# Antibody design against a staphylococcal helix-turn-helix protein

The target was a helix-turn-helix domain-containing protein from Staphylococcus.

Target sequence: MIERHKKLIKLFLSNPYTYLSANEIAEYLNVSNRTVRNDIKILNDKFENTIIKSAKSKGYVLNNQ

Starting antibody Fv, with heavy (HC) and light (LC) chains each numbered sequentially: VH: EVQLVESGGGLVQPKGSLKLSCAASGFVFHVSNMNWVRQAPGKGLEWVARILRKSAGYATYYADSVKDRFTISRDDSQSMLYLQMNNLKTEDTAMYYCVRAQLITPNDPTRSYLDYWGQGTLVTVSA VL: DIQMTQSTSSLSASLGDRVTISCRASQDISNFLNWYQQKPDGTVKVLIYYASSLQSGVPSRFSGSGSGTDYSLTISNLEQEDIATYFCQQSYSTLATFGGGTKLEIK

In silico complex, binder last:
């Protein structure tokens, strides 16, 4: 797992119950919003489960299940 | 490790002004909601103010005792929290704590708890 | 404003005791009740949030209970390091309020 993906997972584990926008995540990771969306897709596909949920108007949140 | 370090406390006369600072490190500041809590000497804790993160529009909330006299603000580029205190009164004498909030209910900043506290900075308002 | 009352301001107990600290809200706060510990040196940390959820790193001898208007913090097997003042705090309304505190001393 690449270092950027580890940072992304740690961000969500440190902020449970918080909806983070693609822009907020991108700012933290120093990447584009497109890269953030692609990274989340890759992580959810890799785990064969939605570990990070999305809501179009709210952003992304850790799936605690 | 999460660290919150307050500064800017001191002795000030009534009706004077003072600006407190809090340097934050060890967490992602721009996604966190922040608070000030105070404690008068020998007394209990009193919540003072809250400022929400950037994506929530930096919305601010104040206790009635300080409303219109205190202004909470933040600088996310420097991971700093501030409290501008104007028209100070002797009853504002207290230790002032910089405090991070954690949500209990998704995206509801009222429904939260105060998970990391600084050591505080002392403000004394005396003639 | 929601008033938070800790009817016992000071409490003495012996090492190894089970201690219960009470907190009452002036209205139903639906378990939005948190507990904080302030050590004699002034340092503050959260122990319990949402009435009964234990904060990471807090010893399991601490527990929270209650609902509605009545809440309790229990410390089982009291240790020397538990000398502190304990505050409840409601996070039900926008204007957060604390109880007056309960100072715990060892006999």
């Amino acid at each position: 797992m690449i270092e950027r993906h580890k940072k992304l997972i740690k961000l969500f584990l440190s902020n449970p119950y918080t909806y983070l926008s693609a822009n907020e995540i991108a700012e933290y990771l120093n990447v584009s919003n497109r890269t953030v969306r692609n990274d989340i897709k890759i992580l959810n596909d890799k785990f064969e489960n939605t570990i990070i949920k999305s809501a179009k108007s709210k952003g992304y949140v850790l799936n605690n299940q | 490790e999460v660290q919150l370090v307050e500064s800017g406390g001191g002795l000030v006369q009534p009706k004077g002004s003072l600006k407190l600072s809090c340097a934050a490190s060890g967490f992602v500041f721009h996604v966190s909601n922040m608070n000030w809590v105070r404690q008068a000497p020998g007394k209990g804790l009193e919540w003072v103010a809250r400022i929400l993160r950037k994506s929530a529009g930096y919305a601010t909330y104040y206790a009635d005792s300080v409303k219109d006299r205190f202004t909470i603000s933040r600088d996310d580029s420097q991971s700093m929290l501030y409290l501008q205190m104007n028209n100070l009164k002797t009853e504002d004498t207290a230790m002032y704590y910089c405090v991070r909030a954690q949500l209990i209910t998704p995206n509801d900043p009222t429904r939260s708890y105060l998970d990391y506290w600084g050591q505080g900075t002392l403000v004394t308002v005396s003639a | 404003d929601i008033q938070m009352t800790q009817s016992t301001s000071s409490l003495s107990a012996s090492l190894g005791d089970r201690v219960t600290i009470s907190c009452r809200a002036s209205q139903d706060i639906s378990n939005f009740l948190n507990w904080y510990q302030q050590k004699p040196d002034g340092t503050v940390k959260v122990l319990i949030y949402y009435a009964s959820s234990l904060q990471s790193g807090v010893p399991s001898r601490f527990s929270g209970s209650g609902s509605g208007t009545d809440y309790s913090l229990t410390i089982s097997n009291l240790e020397q390091e538990d000398i502190a003042t304990y505050f409840c705090q409601q996070s039900y309304s926008t204007l957060a309020t604390f109880g007056g505190g309960t100072k715990l001393e060892i006999k």

All structures and binding outcomes here are computed predictions, with no measurements behind them.

## The Y17 loop and E24

The first candidate carried HC I104S, in CDR-H3, where the isoleucine only grazed target Y17. Predicted affinity increased, and this became the template, the design on which further changes were made. Serine touched Y17 just as lightly, so the contacts did not explain the gain. A small polar residue may suit a position that offers little surface to bury.

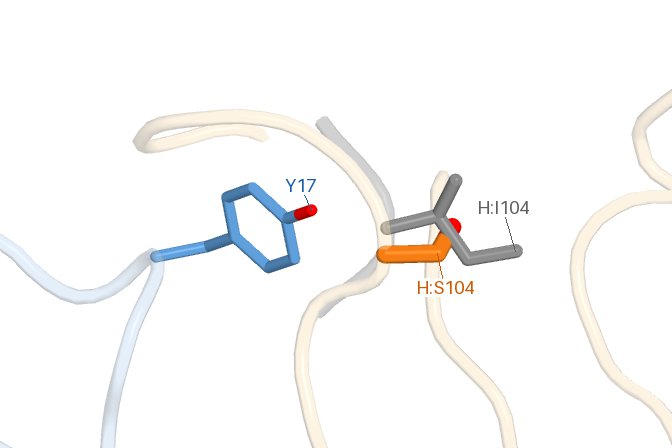
HC I104S beside target Y17, with the old side chain gray, the new one orange and target residues blue. Throughout, dashed lines are the polar contacts of just the one model drawn; the description keeps to bonds found in a majority of the models.

Next came HC V31I + S55R. V31, in CDR-H1, lay against target L20 and E24, while S55, in CDR-H2, hydrogen-bonded to E24. The pair outperformed the template in silico and was carried forward. I31 kept valine's partners, whereas R55 reached the backbone of target Y19, S57 and K58 with hydrogen bonds and rested against S21 and E24. HC H30 lost its hold on target E24 and Y28. Arginine's reach plausibly helped, although neither change was tested alone here.

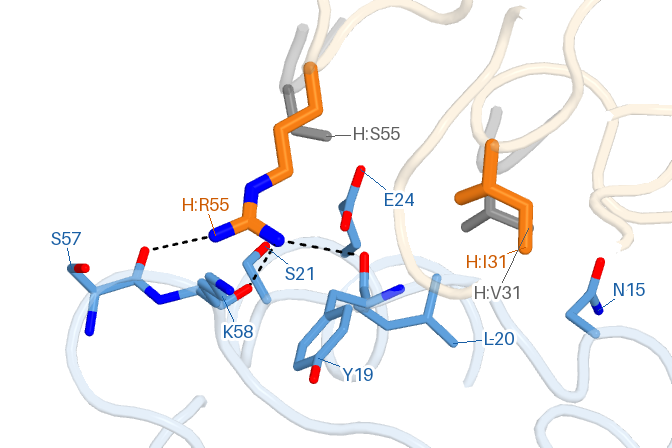
HC V31I + S55R with target N15, Y19, L20, S21, E24, S57 and K58.

HC S104L + N107L replaced the serine near target Y17 and an asparagine that lay against Y19 and shared a backbone-to-backbone hydrogen bond with Y17. Predicted affinity decreased. L104 only brushed Y17, and L107 had no lasting contact. HC P106 gained contact with target Y19, but HC R55 lost its bond to that residue. The leucines may have shifted the loop without burying much surface in return.

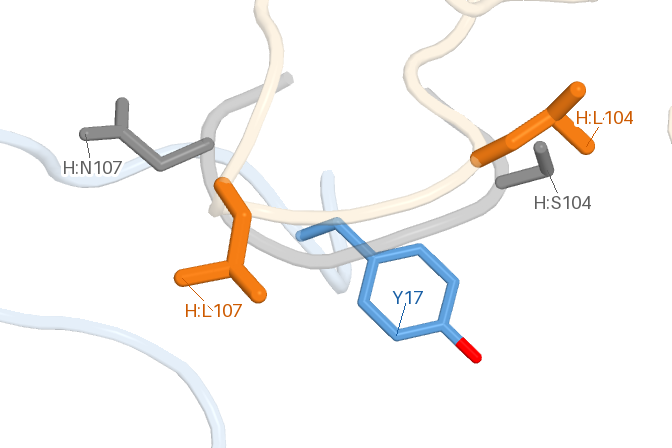
HC S104L + N107L near target Y17, with the old binder laid onto the new pose.

## CDR-H2 and the target's loop backbone

HC R53K altered an arginine that hydrogen-bonded to the backbone of target Y19 and formed a salt bridge with E24. Predicted affinity fell sharply. Lysine kept both interactions, and HC H30 even regained contact with target E24 and Y28, so the contacts did not account for the loss. Arginine's flat guanidinium group, which donates hydrogen bonds in several directions, may bridge these partners better than lysine's amine.

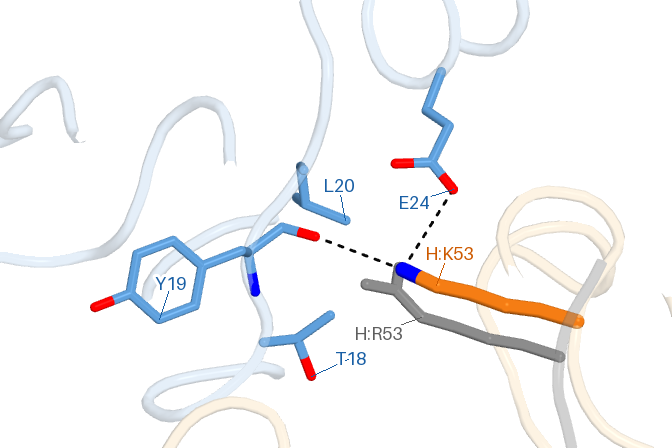
HC R53K with target T18, Y19, L20 and E24.

HC R55K made the same substitution at the arginine bonded to the backbone of target Y19, S57 and K58. Predicted affinity was essentially unchanged, and the template kept R55. Lysine retained the bonds to Y19 and K58 but not to target S57, while HC H30 recovered its contacts with E24 and Y28. Position 55 seemed less particular than position 53.

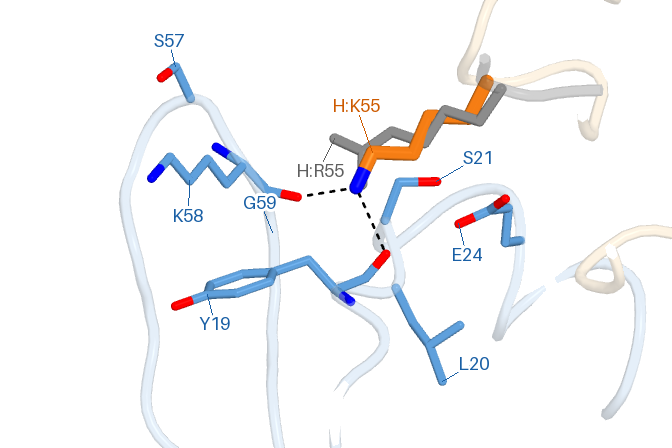
HC R55K with target Y19, L20, S21, E24, S57, K58 and G59.

In CDR-H3, HC Q102F replaced a glutamine that hydrogen-bonded to the backbone of target S14. This was predicted to diminish binding greatly. The complex could not be modelled reliably, leaving the new contacts unknown. Phenylalanine's side chain cannot make that hydrogen bond, and its ring may also have been too bulky.

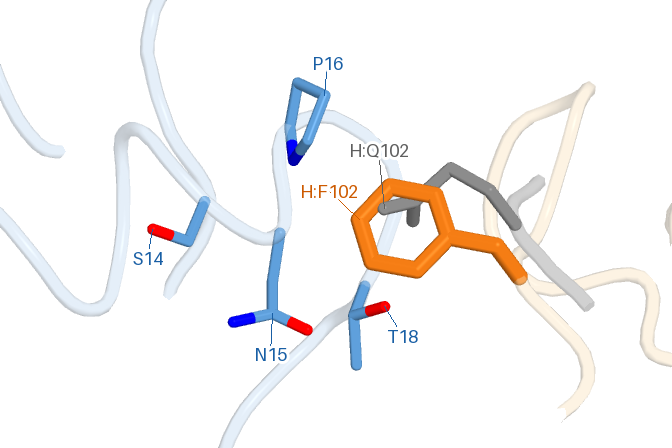
HC Q102F with target S14, N15, P16 and T18.

HC I31V + R55N + T105N + P106T spanned all the heavy-chain CDRs. I31 touched target L20 and E24, R55 bonded to the target backbone, T105 skimmed Y17, and P106 sat against Y17. The candidate underperformed badly in silico and gave no trustworthy binding geometry. Losing proline's rigidity might have loosened CDR-H3, but no single change could be blamed.

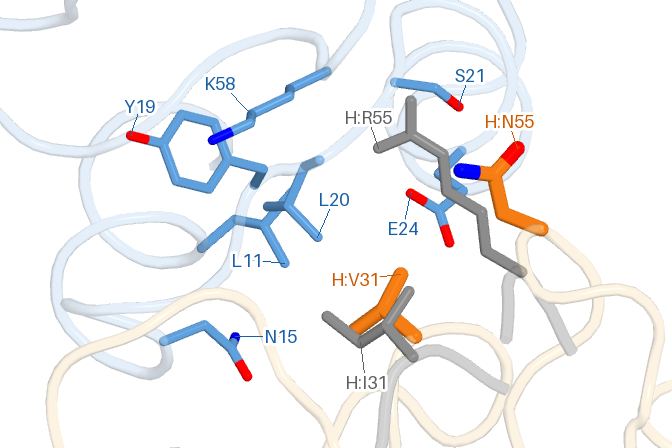
HC I31V + R55N with target L11, N15, Y19, L20, S21, E24 and K58.

## The E24–Y28 helix and neighbouring loop

HC H30F changed a histidine that, in the template, made only glancing contact with target E24 and E27. It was predicted to boost binding and joined the template. Phenylalanine settled against E24, E27 and Y28. Its larger, nonpolar ring probably covered the tyrosine and the carbon portions of the glutamates more fully.

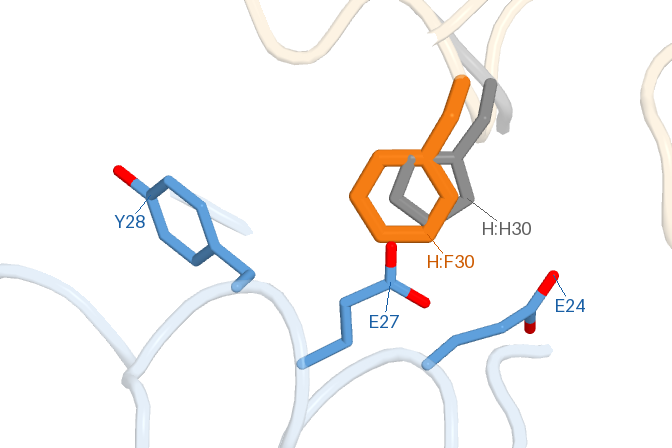
HC H30F with target E24, E27 and Y28.

HC R53K + R55V changed both CDR-H2 arginines, each of which now formed a salt bridge with target E24 and bonded to the Y19 backbone. Predicted affinity decreased steeply. K53 kept its interactions, while V55 merely rested against E24. R53K alone had been very costly, so valine's share of the loss was unclear.

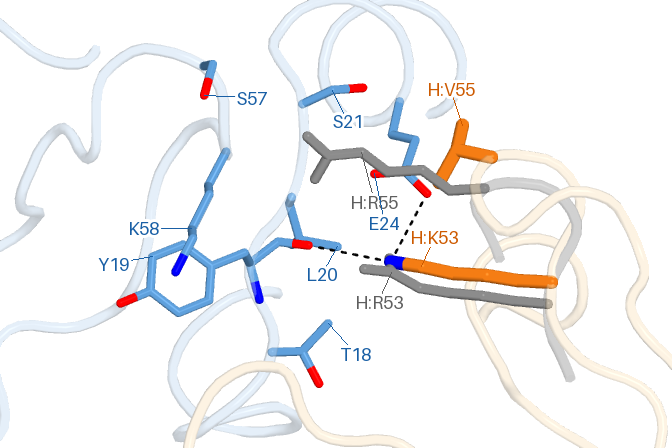
HC R53K + R55V with target T18, Y19, L20, S21, E24, S57 and K58.

HC R53W + R55L put hydrophobic residues in place of the same arginines, the partners of target E24 and Y19. In silico, the candidate fell far below the template. Its placement on the target was uncertain. Neither side chain could pair with a glutamate's charge, which likely mattered at such a polar patch.

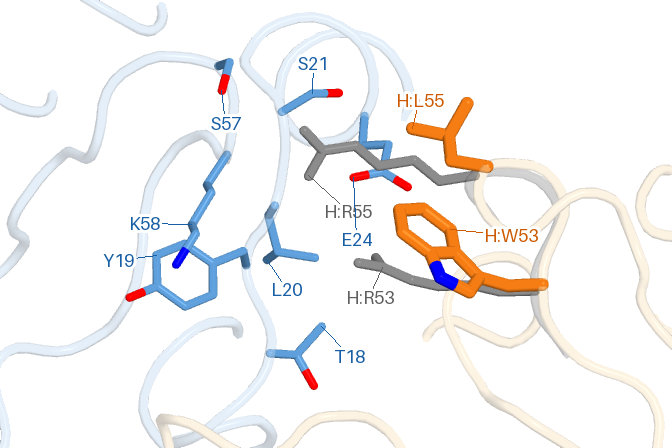
HC R53W + R55L laid onto the earlier design's pose, with target T18, Y19, L20, S21, E24, S57 and K58.

## CDR-H1 and CDR-H3 contacts

The next candidate was HC F30Y + I31F + L103V + S104N. F30 covered target E24, E27 and Y28, I31 met L20 and E24, L103 lay against Y17 and T18, and S104 was at the fringe of Y17. Predicted affinity dropped a long way. No dependable complex emerged. Crowding at position 31 or reduced coverage at 103 could have contributed, but the effects were inseparable.

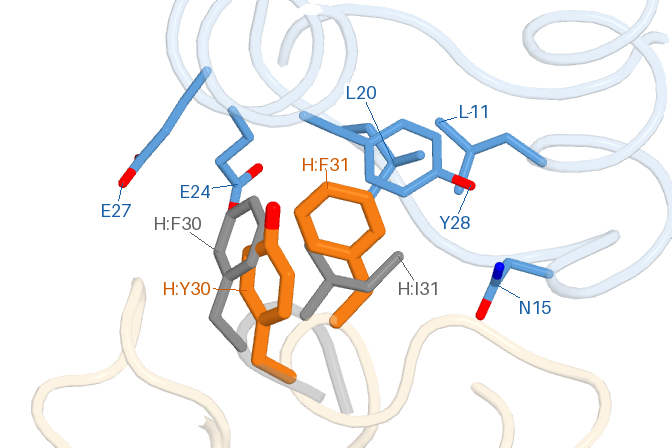
HC F30Y + I31F with target L11, N15, L20, E24, E27 and Y28.

HC R55S + S104L + P106E + N107D changed the arginine spanning target E24 and the nearby backbone, along with CDR-H3 residues facing Y17 and, for N107, Y19. The combination was predicted to diminish binding severely. S55 and L104 made only faint contact, and D107 had none that persisted. E106 touched target Y17, Y19 and V61 and formed a salt bridge with target K53. That new charge pair apparently did not offset the costs elsewhere, perhaps including the lost proline.

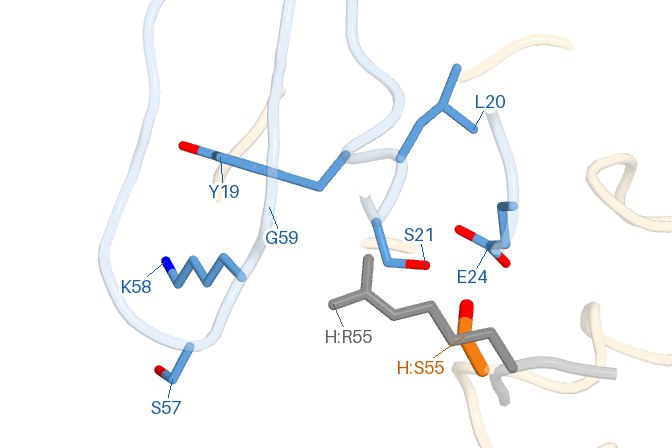
HC R55S with target Y19, L20, S21, E24, S57, K58 and G59.

HC F30L exchanged the ring lying across target E24, E27 and Y28 for a branched aliphatic group. It underperformed in silico. Leucine still touched both glutamates but no longer Y28, although HC I31 picked up target N15. Together with H30F, this suggested that a nonpolar ring reaching Y28 mattered more than hydrophobicity alone.

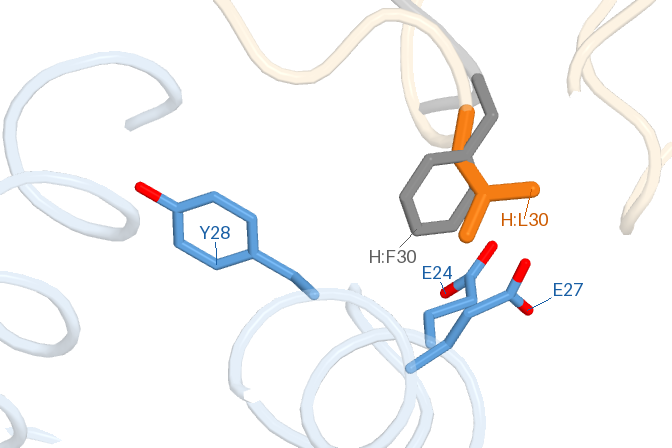
HC F30L with target E24, E27 and Y28.

## Around Y19 and L20

HC R53G + N107T removed the side chain linking target Y19 and E24 and replaced the asparagine contacting Y17 and Y19. Predicted affinity decreased dramatically. The model gave no credible docking arrangement. Given the response to lysine at 53, losing the arginine was a likely cause, though N107T may have contributed.

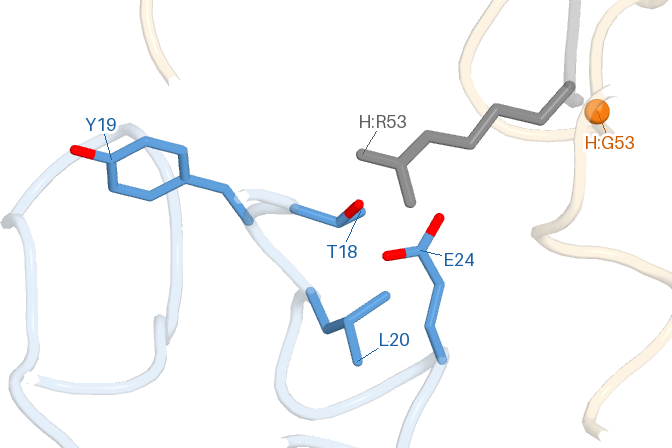
HC R53G with target T18, Y19, L20 and E24.

HC I31V restored the starting residue where isoleucine touched target L20 and E24. The candidate performed about as well as the template in silico, and I31 stayed. Valine reached the same partners. This suggested that the earlier gain from V31I + S55R had come mainly from the arginine.

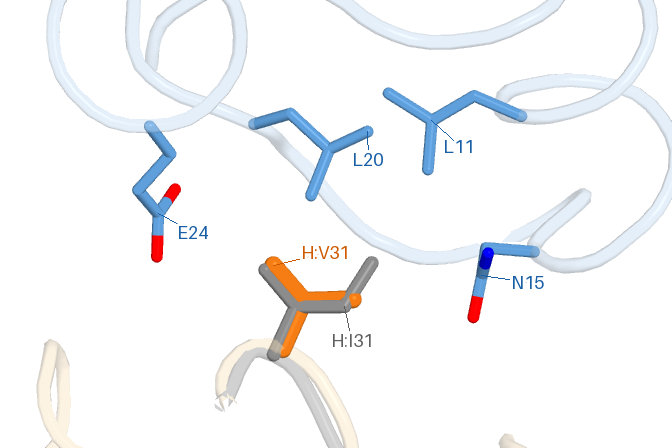
HC I31V with target L11, N15, L20 and E24.

HC R53K was then tried alone on the F30 template, where arginine still engaged target E24 and the Y19 backbone. Predicted affinity again decreased sharply. Lysine once more preserved both interactions, leaving the loss unexplained by contacts. The repeat supported the inference that arginine's shape mattered as well as its charge.

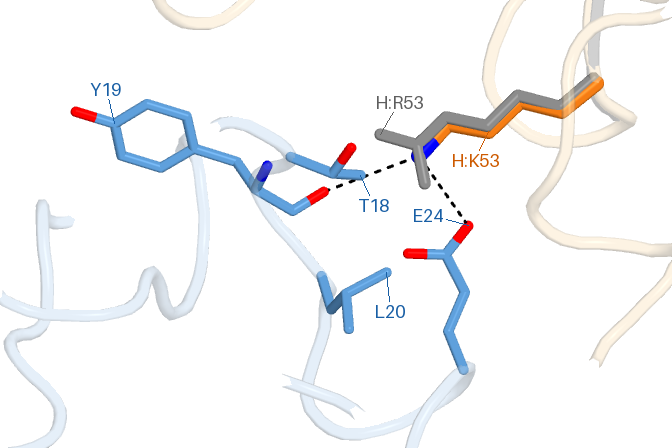
HC R53K with target T18, Y19, L20 and E24.

HC S104L, by itself, replaced the serine that just reached target Y17. It was predicted to diminish binding. Leucine made no closer contact, HC N107 lost its backbone bond to Y17, and HC P106 gained contact with Y19. Since serine had bettered both isoleucine and leucine, a bulky hydrophobic group here probably disfavored the loop's preferred fit.

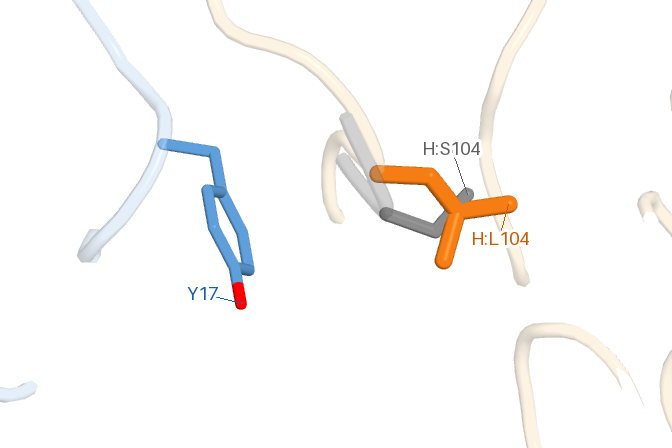
HC S104L beside target Y17.

HC R55S + G57S + L103F + N107D combined changes in CDR-H2 and CDR-H3. R55 engaged target E24 and the nearby backbone, HC G57 had no regular partner, L103 touched Y17 and T18, and N107 contacted Y17 and Y19. Predicted affinity increased, making this the new template. S55 hydrogen-bonded to E24, F103 lay against Y17 and T18, and HC S57 and D107 made no sustained contact. Elsewhere, the HC P106 backbone bonded to target Y19, HC P109 met Y19, and LC Y49 hydrogen-bonded to Y17. CDR-H3 may have reseated around these tyrosines, though no individual change could be credited. R55S and N107D had also appeared in a much poorer candidate, so their company evidently mattered.

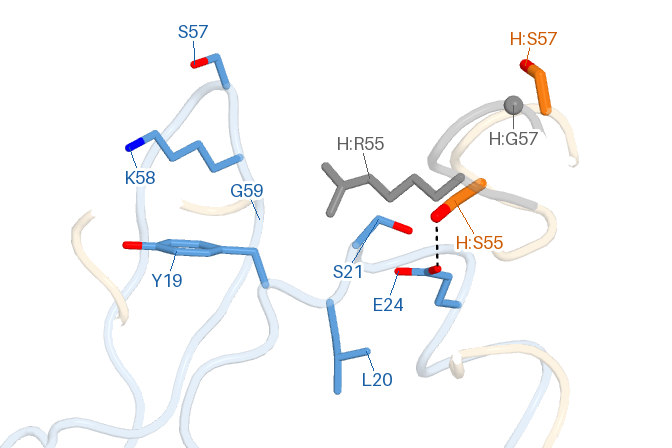
HC R55S + G57S with target Y19, L20, S21, E24, S57, K58 and G59.

## The whole interface

That candidate was the best overall, far outperforming the starting antibody in silico, with a confidently modelled interface. It carried HC H30F + V31I + G57S + L103F + I104S + N107D, with position 55 back at serine.

Final design: VH: EVQLVESGGGLVQPKGSLKLSCAASGFVFFISNMNWVRQAPGKGLEWVARILRKSASYATYYADSVKDRFTISRDDSQSMLYLQMNNLKTEDTAMYYCVRAQFSTPDDPTRSYLDYWGQGTLVTVSA VL: DIQMTQSTSSLSASLGDRVTISCRASQDISNFLNWYQQKPDGTVKVLIYYASSLQSGVPSRFSGSGSGTDYSLTISNLEQEDIATYFCQQSYSTLATFGGGTKLEIK

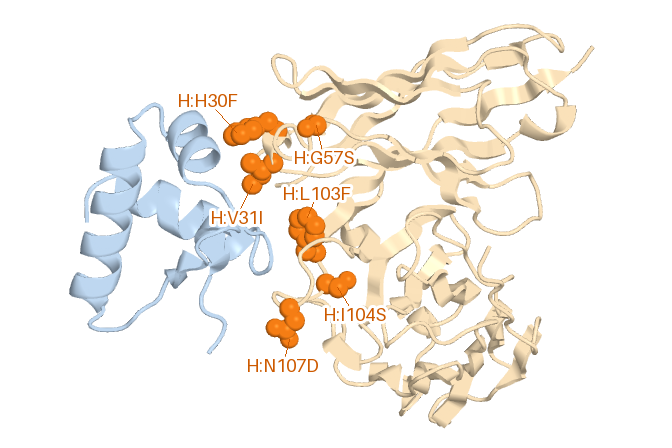
The final complex, with the target pale blue, the binder pale orange and side chains differing from the start as orange spheres.

At the polar center, the predictions favored arginine at HC 53, linking target E24 to the Y19 backbone, and glutamine at HC 102, bonding to the S14 backbone. HC 55 was more accommodating, accepting arginine, lysine or, in a suitable context, serine.

Along the helices, they favored phenylalanine at HC 30 over target E24, E27 and Y28, and either valine or isoleucine at HC 31 against L20. HC V28, touching target L11 and Y28, and HC K54, paired with E27, also contributed contacts but were never varied.

Around target Y17, T18 and Y19, the best model used HC F103, P106 and P109 with LC Y49, and the predictions preferred a small polar serine at HC 104. They argued against replacing HC R53, even with lysine, and against phenylalanine at 102, leucine at 30 or bulky aliphatic residues at 104. Replacing HC P106 also looked risky, although it was tested only alongside other changes.